Designing a nanobody against a DUF2190 domain-containing protein

The target is a DUF2190 domain-containing protein from the Terrabacteria group: MATNIRFEEGDQLYVTVTHPATPVSGNPVRYGQRPGVALTDEKADGKTTVKFDGVASFSVKGIDQSGNSAVAEGDILYYVDGDTPNLSKKNTGVRFGYAAGAVSSAATATIDVIIGY

The starting nanobody, numbered sequentially along its chain, is: QVQLQESGGGLVQPGGSLRLSCAASGFTFSENLMYWVRQAPEKGLEWVSTITRSSGFQYYKDSVKGRFTVSRDNAKNTLYLQMNSLKPEDAAQYYCAKRDPGRGRYFPEYQSRGQGTQVTVSS

This is the structural model for those sequences.
Amino acid sequence: MATNIRFEEGDQLYVTVTHPATPVSGNPVRYGQRPGVALTDEKADGKTTVKFDGVASFSVKGIDQSGNSAVAEGDILYYVDGDTPNLSKKNTGVRFGYAAGAVSSAATATIDVIIGY
Amino acid sequence: QVQLQESGGGLVQPGGSLRLSCAASGFTFSENLMYWVRQAPEKGLEWVSTITRSSGFQYYKDSVKGRFTVSRDNAKNTLYLQMNSLKPEDAAQYYCAKRDPGRGRYFPEYQSRGQGTQVTVSS
């Protein structure tokens, strides 16, 4: 029973992500400038199945490039390789998606994120 | 006790339009993000659209942007999907959904959804 996966090729790939170095299922990831979510842990060949659209819950910090800054629904989120968590309003990172929840200034919280833009 | 009931599907020609409705009960509709997902035969569930609680933001899968419009009426506990310029690849069972708390991280694999309504596009 073959599945014609070509209908979904543009939103899922089996790749070596650019960040993080060792992705775990559920992580936000980037593949160059493409934001995504890891659907699996990294496999033995160094590759991970990544979904490049949809909605996922991620840890997000209430900061921007200037300091503490609350995240509001609809705010643009960016991925910064060196941050923990990677997602925030810091516009020095790779544009990731949109907040579908709120995070208080300076806080870290798990919220829904619309992946992509 | 969550109940979601989709309607408005049918058979249309390519380029046609349909408006789907979803009646919701058994939860506080106005406090929930609402979703449209779809499933074509022998395919997994595919996220289509998300709308925020007050309709302030609407999000779409790239392949439907500009053709589909999601809306909600919180007073009537009803979610809508206006589908224009329908293509054969849009043919699927369409479900409205809310996220189940405590499931995994990736939606659409962790939602409560209704029975669905069939959209068929044929020339």
């Amino acid at each position: 029973m073959a599945t014609n996966i070509r209908f979904e090729e543009g939103d899922q790939l089996y790749v070596t992500v650019t960040h993080p170095a060792t992705p775990v299922s559920g992580n936000p990831v980037r593949y160059g400038q493409r934001p995504g979510v890891a659907l699996t842990d990294e496999k033995a060949d160094g590759k991970t199945t990544v979904k490049f659209d949809g909605v996922a819950s991620f840890s997000v910090k209430g900061i921007d490039q200037s300091g503490n800054s609350a995240v509001a629904e609809g705010d643009i989120l960016y991925y910064v390789d060196g941050d923990t968590p990677n997602l925030s309003k810091k516009n020095t990172g790779v544009r990731f998606g949109y907040a579908a929840g709120a995070v208080s200034s300076a806080a870290t919280a798990t919220i829904d994120v619309i992946i992509g833009y | 006790q969550v109940q979601l009931q989709e309607s408005g599907g049918g058979l249309v020609q390519p380029g046609g339009s349909l408006r789907l409705s979803c009646a919701a009960s058994g939860f506080t509709f106005s406090e929930n993000l609402m979703y449209w997902v779809r499933q074509a035969p022998e395919k997994g569930l595919e996220w289509v659209s998300t709308i925020t609680r007050s309709s302030g933001f609407q999000y779409y899968k790239d392949s439907v942007k500009g053709r589909f419009t999601v809306s909600r009426d919180n007073a009537k506990n009803t979610l809508y999907l206006q589908m224009n310029s329908l293509k054969p690849e849009d043919a699927a069972q369409y479900y409205c959904a809310k996220r189940d708390p405590g499931r995994g991280r990736y939606f659409p694999e962790y939602q409560s959804r209704g029975q669905g309504t069939q959209v068929t596009v044929s020339s």

Every structure and outcome here is a computer prediction, with nothing measured in a lab.

Step 1. Problem: Suppose the binder receives Q to P at position 58, R to K at 99 and R to G at 105. Q58 has no stable contact, R99 bonds to target S57 and D112, and R105 meets target G26 and S57. What happens to binding? Solution: It is predicted to improve, and this becomes the parent sequence. K99 keeps the S57 hydrogen bond and D112 salt bridge, and G105 keeps a backbone bond to S57. The pose shifts, and no single substitution can take the credit.

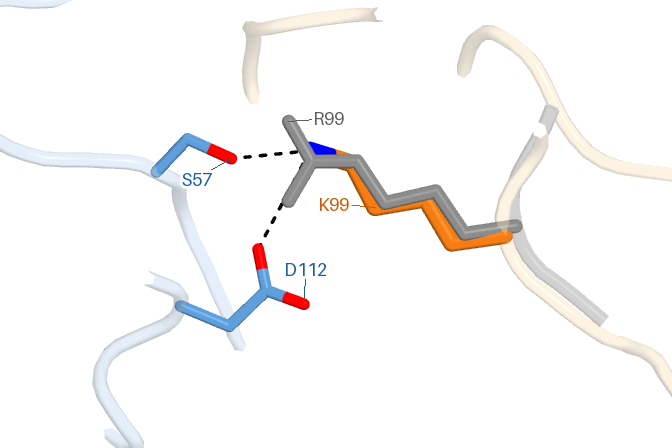
R to K at position 99, old side chain gray and new orange, with target S57 and D112 in blue. The close-ups each come from a single predicted structure, whose polar contacts are dashed; only those that persist from model to model count as bonds in the text.

Step 2. Problem: Would K to S at position 99, the CDR3 partner of target S57 and D112, bind less well than the parent sequence? Solution: Yes, binding is predicted to weaken. Serine only grazes D112, and the lost bonds probably outweigh contacts gained elsewhere.

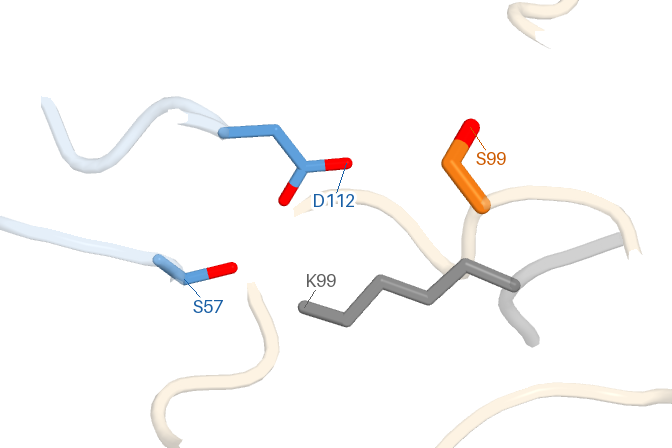
K to S at position 99, with target S57 and D112.

Step 3. Problem: In CDR2, R53 forms a salt bridge with target E73 and bonds to the backbone of target A100. How does R to S at position 53 fare? Solution: Far worse in the prediction, with no reliable pose. Serine may be too short for this spot.

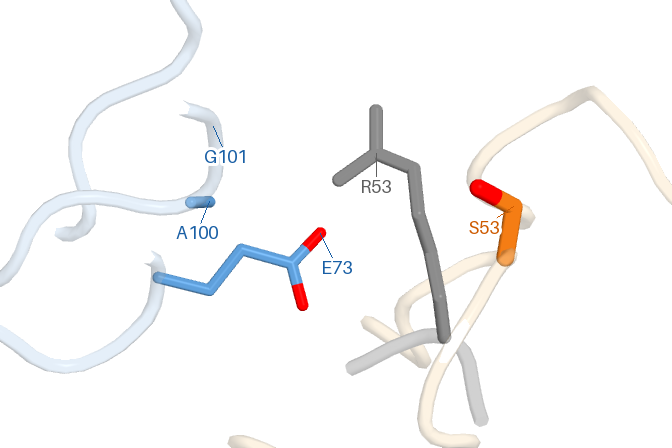
R to S at position 53, with target E73, A100 and G101.

Step 4. Problem: Binder T52 rests against target E73. Suppose T to N at position 52 is introduced: what follows? Solution: Predicted binding weakens greatly. The binder cannot be placed with confidence, perhaps because the site needs threonine's compact, branched shape.

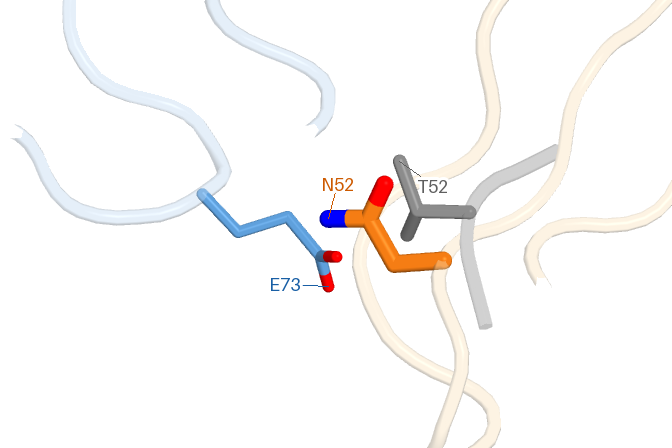
T to N at position 52, with target E73.

Step 5. Problem: In CDR3, Y106 lies against target V37, L39 and K51 and bonds to the backbone of target D53. Would Y to D at position 106 bind less well? Solution: Yes, far less well by prediction, and no dependable pose emerges. A small, charged aspartate probably cannot cover this largely nonpolar patch.

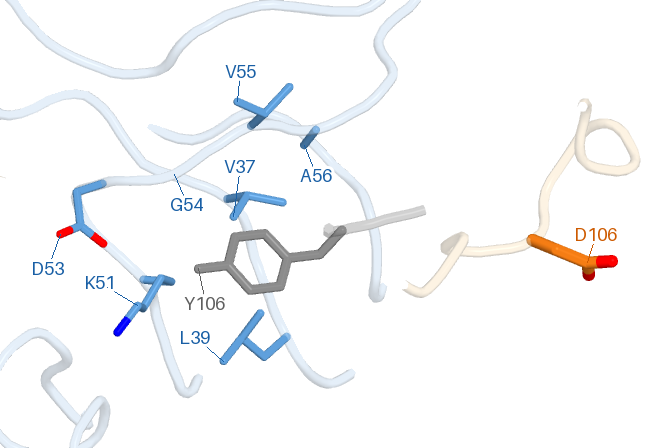
Y to D at position 106, overlaid on the earlier pose, with target V37, L39, K51 and D53.

Step 6. Problem: F57 in CDR2 has had no lasting target contact since step 1. How does F to L at position 57 fare? Solution: It is predicted to fare better and joins the parent sequence. Leucine only brushes target G74, but binder L33 now meets target A100 and D112, and binder T52 hydrogen-bonds to target E73. The smaller side chain may let its neighbours settle closer.

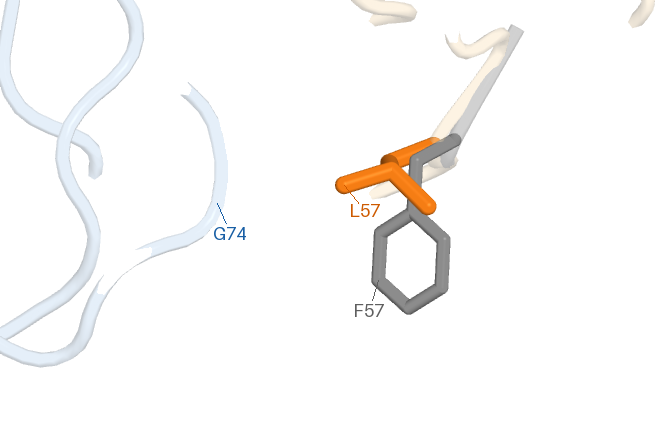
F to L at position 57, with target G74.

Step 7. Problem: Suppose L to Y at position 57 replaces that leucine beside target G74. What happens to binding? Solution: It is expected to fall sharply. Tyrosine finds no stable partner, binder L33 loses target D112, and binder T52 and S55 lose hydrogen bonds to target E73. An aromatic ring here seems to unsettle the surrounding contacts.

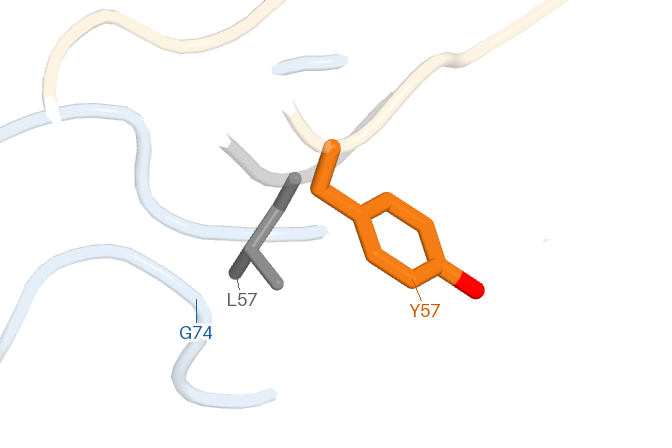
L to Y at position 57, with target G74.

Step 8. Problem: In CDR1, L33 sits against target A100 and D112. Would L to N at position 33 bind less well? Solution: Yes, predicted binding is much weaker. Asparagine hydrogen-bonds to D112 and the A100 backbone, while binder W47 loses target D53. The new bonds may not repay the lost packing and the cost of stripping water from an amide.

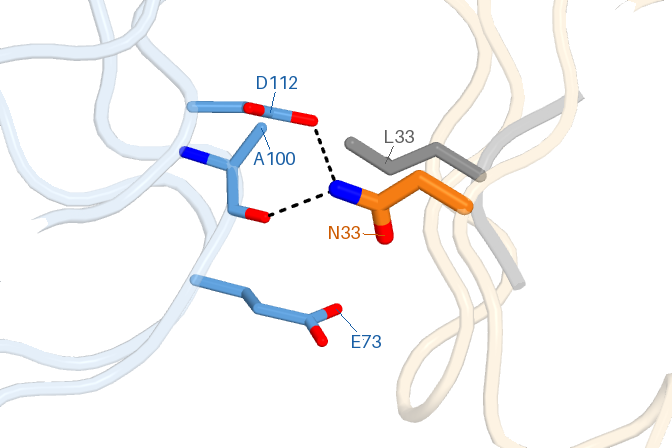
L to N at position 33, with target E73, A100 and D112.

Step 9. Problem: S55 in CDR2 hydrogen-bonds to target E73. How does S to K at position 55 compare? Solution: It is predicted to bind better and is carried forward. K55 lies along E73, bonding to its backbone and also through its own, and binder S54 adds a backbone bond to E73. A long, positive side chain plausibly suits this acidic residue, although no salt bridge appears.

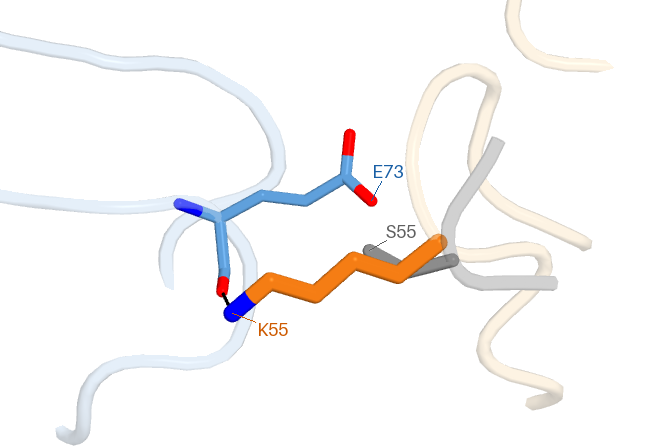
S to K at position 55, with target E73.

Step 10. Problem: Suppose K to H at position 55 replaces this lysine lying along target E73. What is the effect? Solution: Modelled binding weakens. Histidine still bonds to E73 but no longer nestles against it, and binder S54 loses one bond to it. The rigid ring probably follows the glutamate less closely.

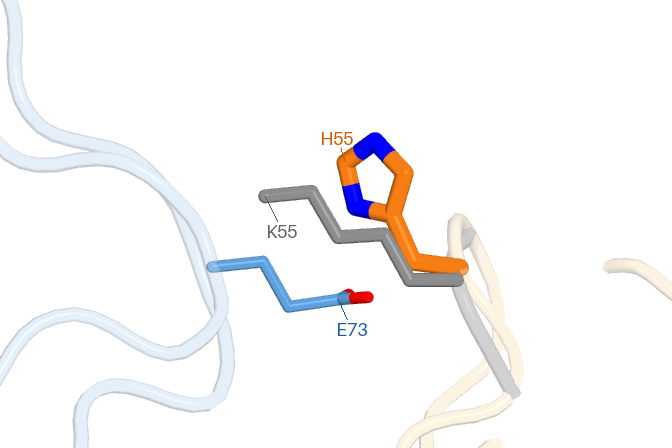
K to H at position 55, with target E73.

Step 11. Problem: P108 in CDR3 has no regular partner on the target. Would P to L at position 108 bind less well? Solution: No, about as well by prediction, and the parent sequence stays. Leucine finds no partner either, which likely explains why.

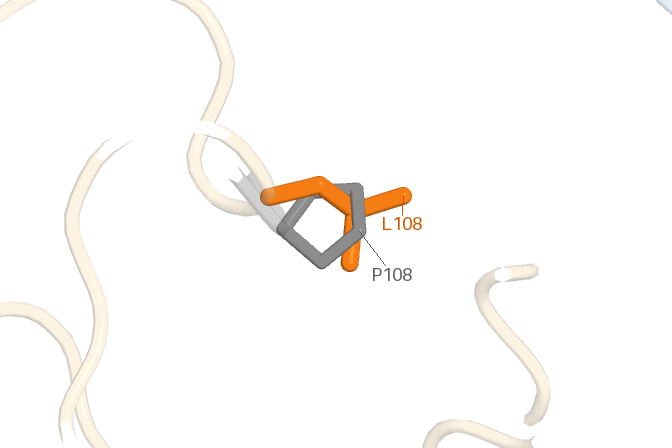
P to L at position 108, with no target residue near enough to draw.

Step 12. Problem: Q111 in CDR3 also lacks a stable target contact. How does Q to I at position 111 fare? Solution: It is predicted to fare worse. Isoleucine gains none, so the contacts do not explain this result.

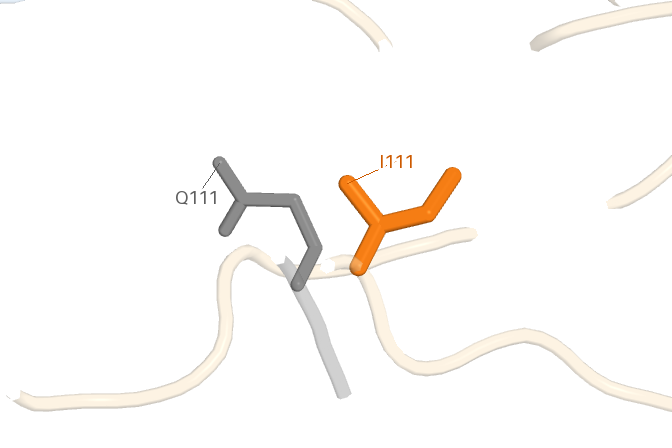
Q to I at position 111, with no target residue near enough to draw.

Step 13. Problem: Binder T52 now bonds to target E73 and fits against both it and A100. Suppose T to K at position 52 is made: what happens? Solution: Predicted binding drops steeply, leaving no trustworthy pose. Lysine's charge could complement E73, but, as with asparagine, its shape probably does not fit.

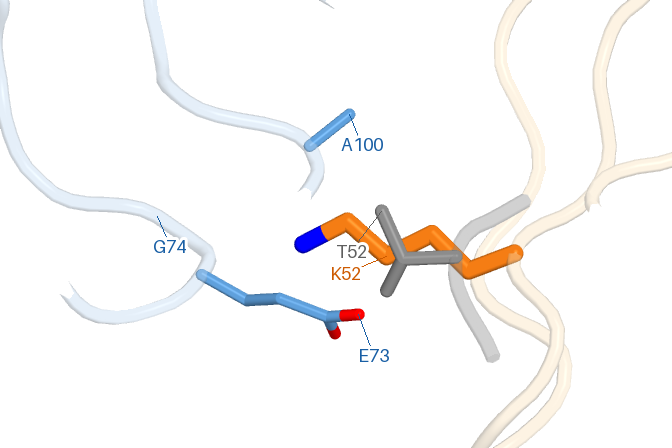
T to K at position 52, with target E73, G74 and A100.

Step 14. Problem: T50 in CDR2 leans on target V55. Would T to V at position 50 weaken binding? Solution: No, computed binding is about equal, and threonine stays. The similarly shaped valine keeps that contact, suggesting that the hydroxyl is dispensable.

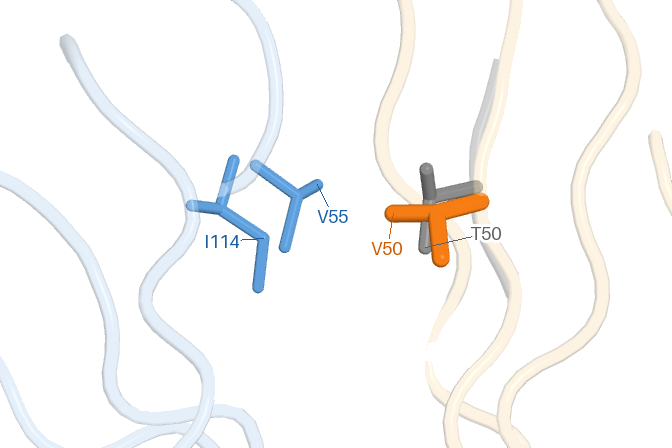
T to V at position 50, with target V55 and I114.

Step 15. Problem: Binder S54 bonds to target E73, binder Y59 rests on target Y98 and I114, and binder K99 holds target S57 and D112. How do S to N at position 54, Y to H at 59 and K to T at 99 fare together? Solution: Far worse by prediction, with no reliable placement. Losing the lysine may contribute, as in step 2, but this variant cannot separate the three effects.

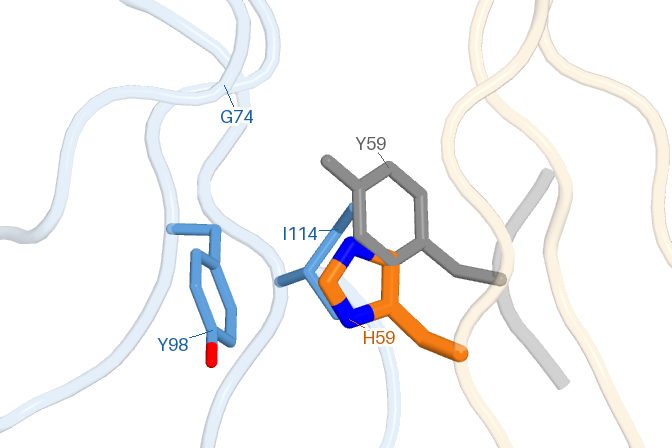
Y to H at position 59, with target G74, Y98 and I114.

Step 16. Problem: Suppose Y to H at position 59 comes alone, changing the ring on target Y98 and I114. What happens? Solution: Binding is predicted to weaken greatly. Histidine keeps both contacts and binder R53 gains a backbone bond to target E73, but binder K55 and Y106 lose packing against target E73 and G54, respectively. The smaller, more polar ring probably covers the hydrophobic pair less well.

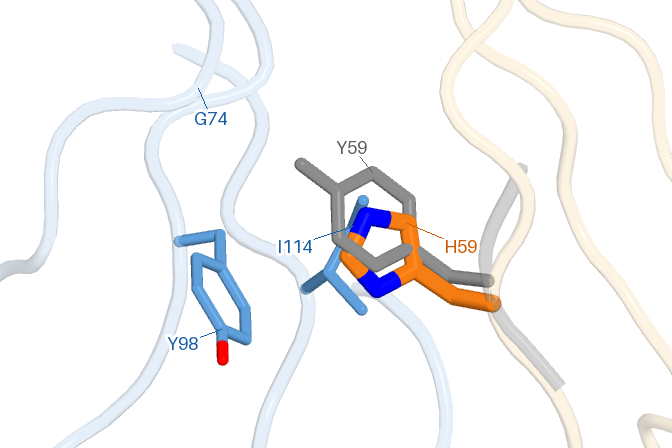
Y to H at position 59, beside target G74, Y98 and I114.

Step 17. Problem: Binder R53 by now only skims target E73. Would R to Q at position 53 bind less well? Solution: No, it is expected to bind about as well, and arginine remains. Glutamine lightly meets target E73 and A100, and binder L57 gains contact with E73. Length may matter more than charge here, though serine was tried in an earlier parent sequence.

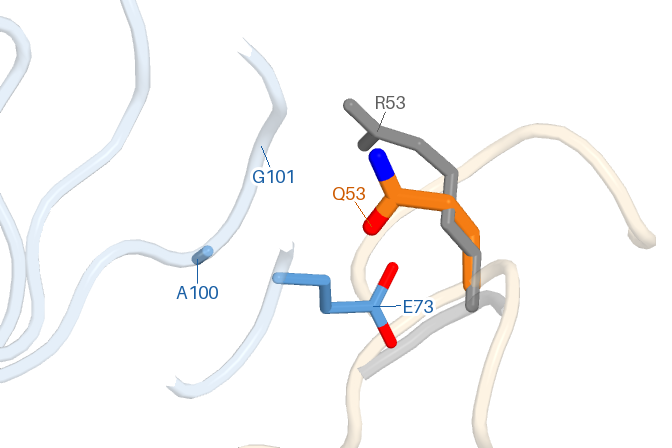
R to Q at position 53, with target E73, A100 and G101.

Step 18. Problem: G105 in CDR3 pairs backbone to backbone with target S57. How does G to S at position 105 fare? Solution: About equally in the prediction, so glycine stays. Serine adds packing against S57 and keeps the backbone bond, which is probably what counts.

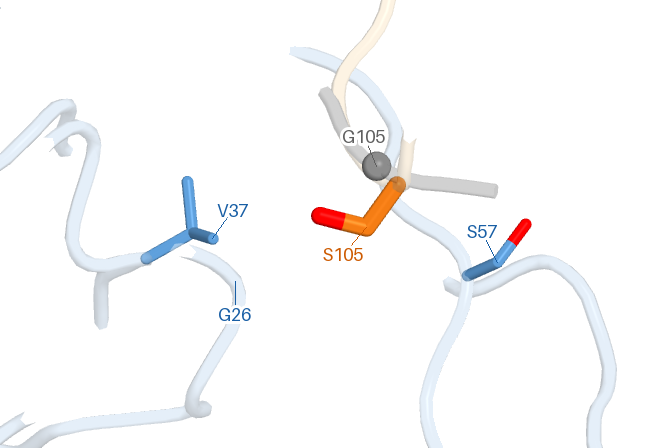
G to S at position 105, with target G26, V37 and S57.

The best design carries P58, K99, G105, L57 and K55 from steps 1, 6 and 9. It has a confidently modelled interface and is predicted to bind far better than the start: QVQLQESGGGLVQPGGSLRLSCAASGFTFSENLMYWVRQAPEKGLEWVSTITRSKGLPYYKDSVKGRFTVSRDNAKNTLYLQMNSLKPEDAAQYYCAKKDPGRGGYFPEYQSRGQGTQVTVSS

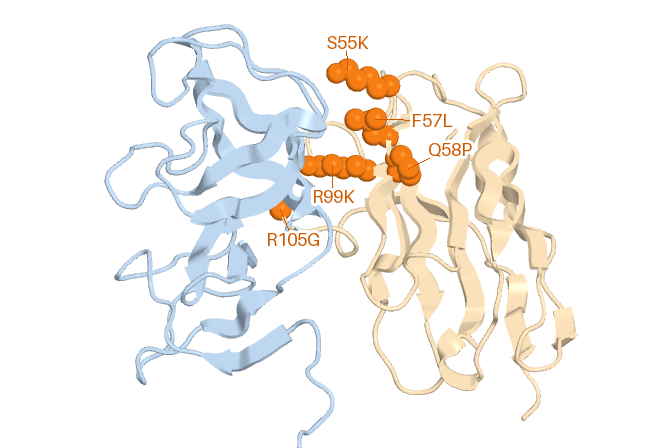
The final complex, target pale blue and binder pale orange, with changed side chains as orange spheres.

The predictions favor a binder that surrounds target E73 with hydrogen bonds from a compact T52, S54 and a long K55. They also favor a positive residue at binder position 99 facing target D112, leucine at 33 against target A100, and tyrosines at 59 and 106 over the target's Y98/I114 and V37/L39 patches. Other modelled contacts remain untested: binder Y35 and F107 meet target V55, binder W47 meets target D53 and G54, and binder K61 forms salt bridges with target D11 and D53.

On the binder, the predictions argue against aromatic rings at 57, asparagine or lysine at 52, serine at 53 or 99, histidine at 55, isoleucine at 111, and more polar replacements at 33, 59 and 106. They leave room for valine at 50, glutamine at 53, serine at 105 and leucine at 108.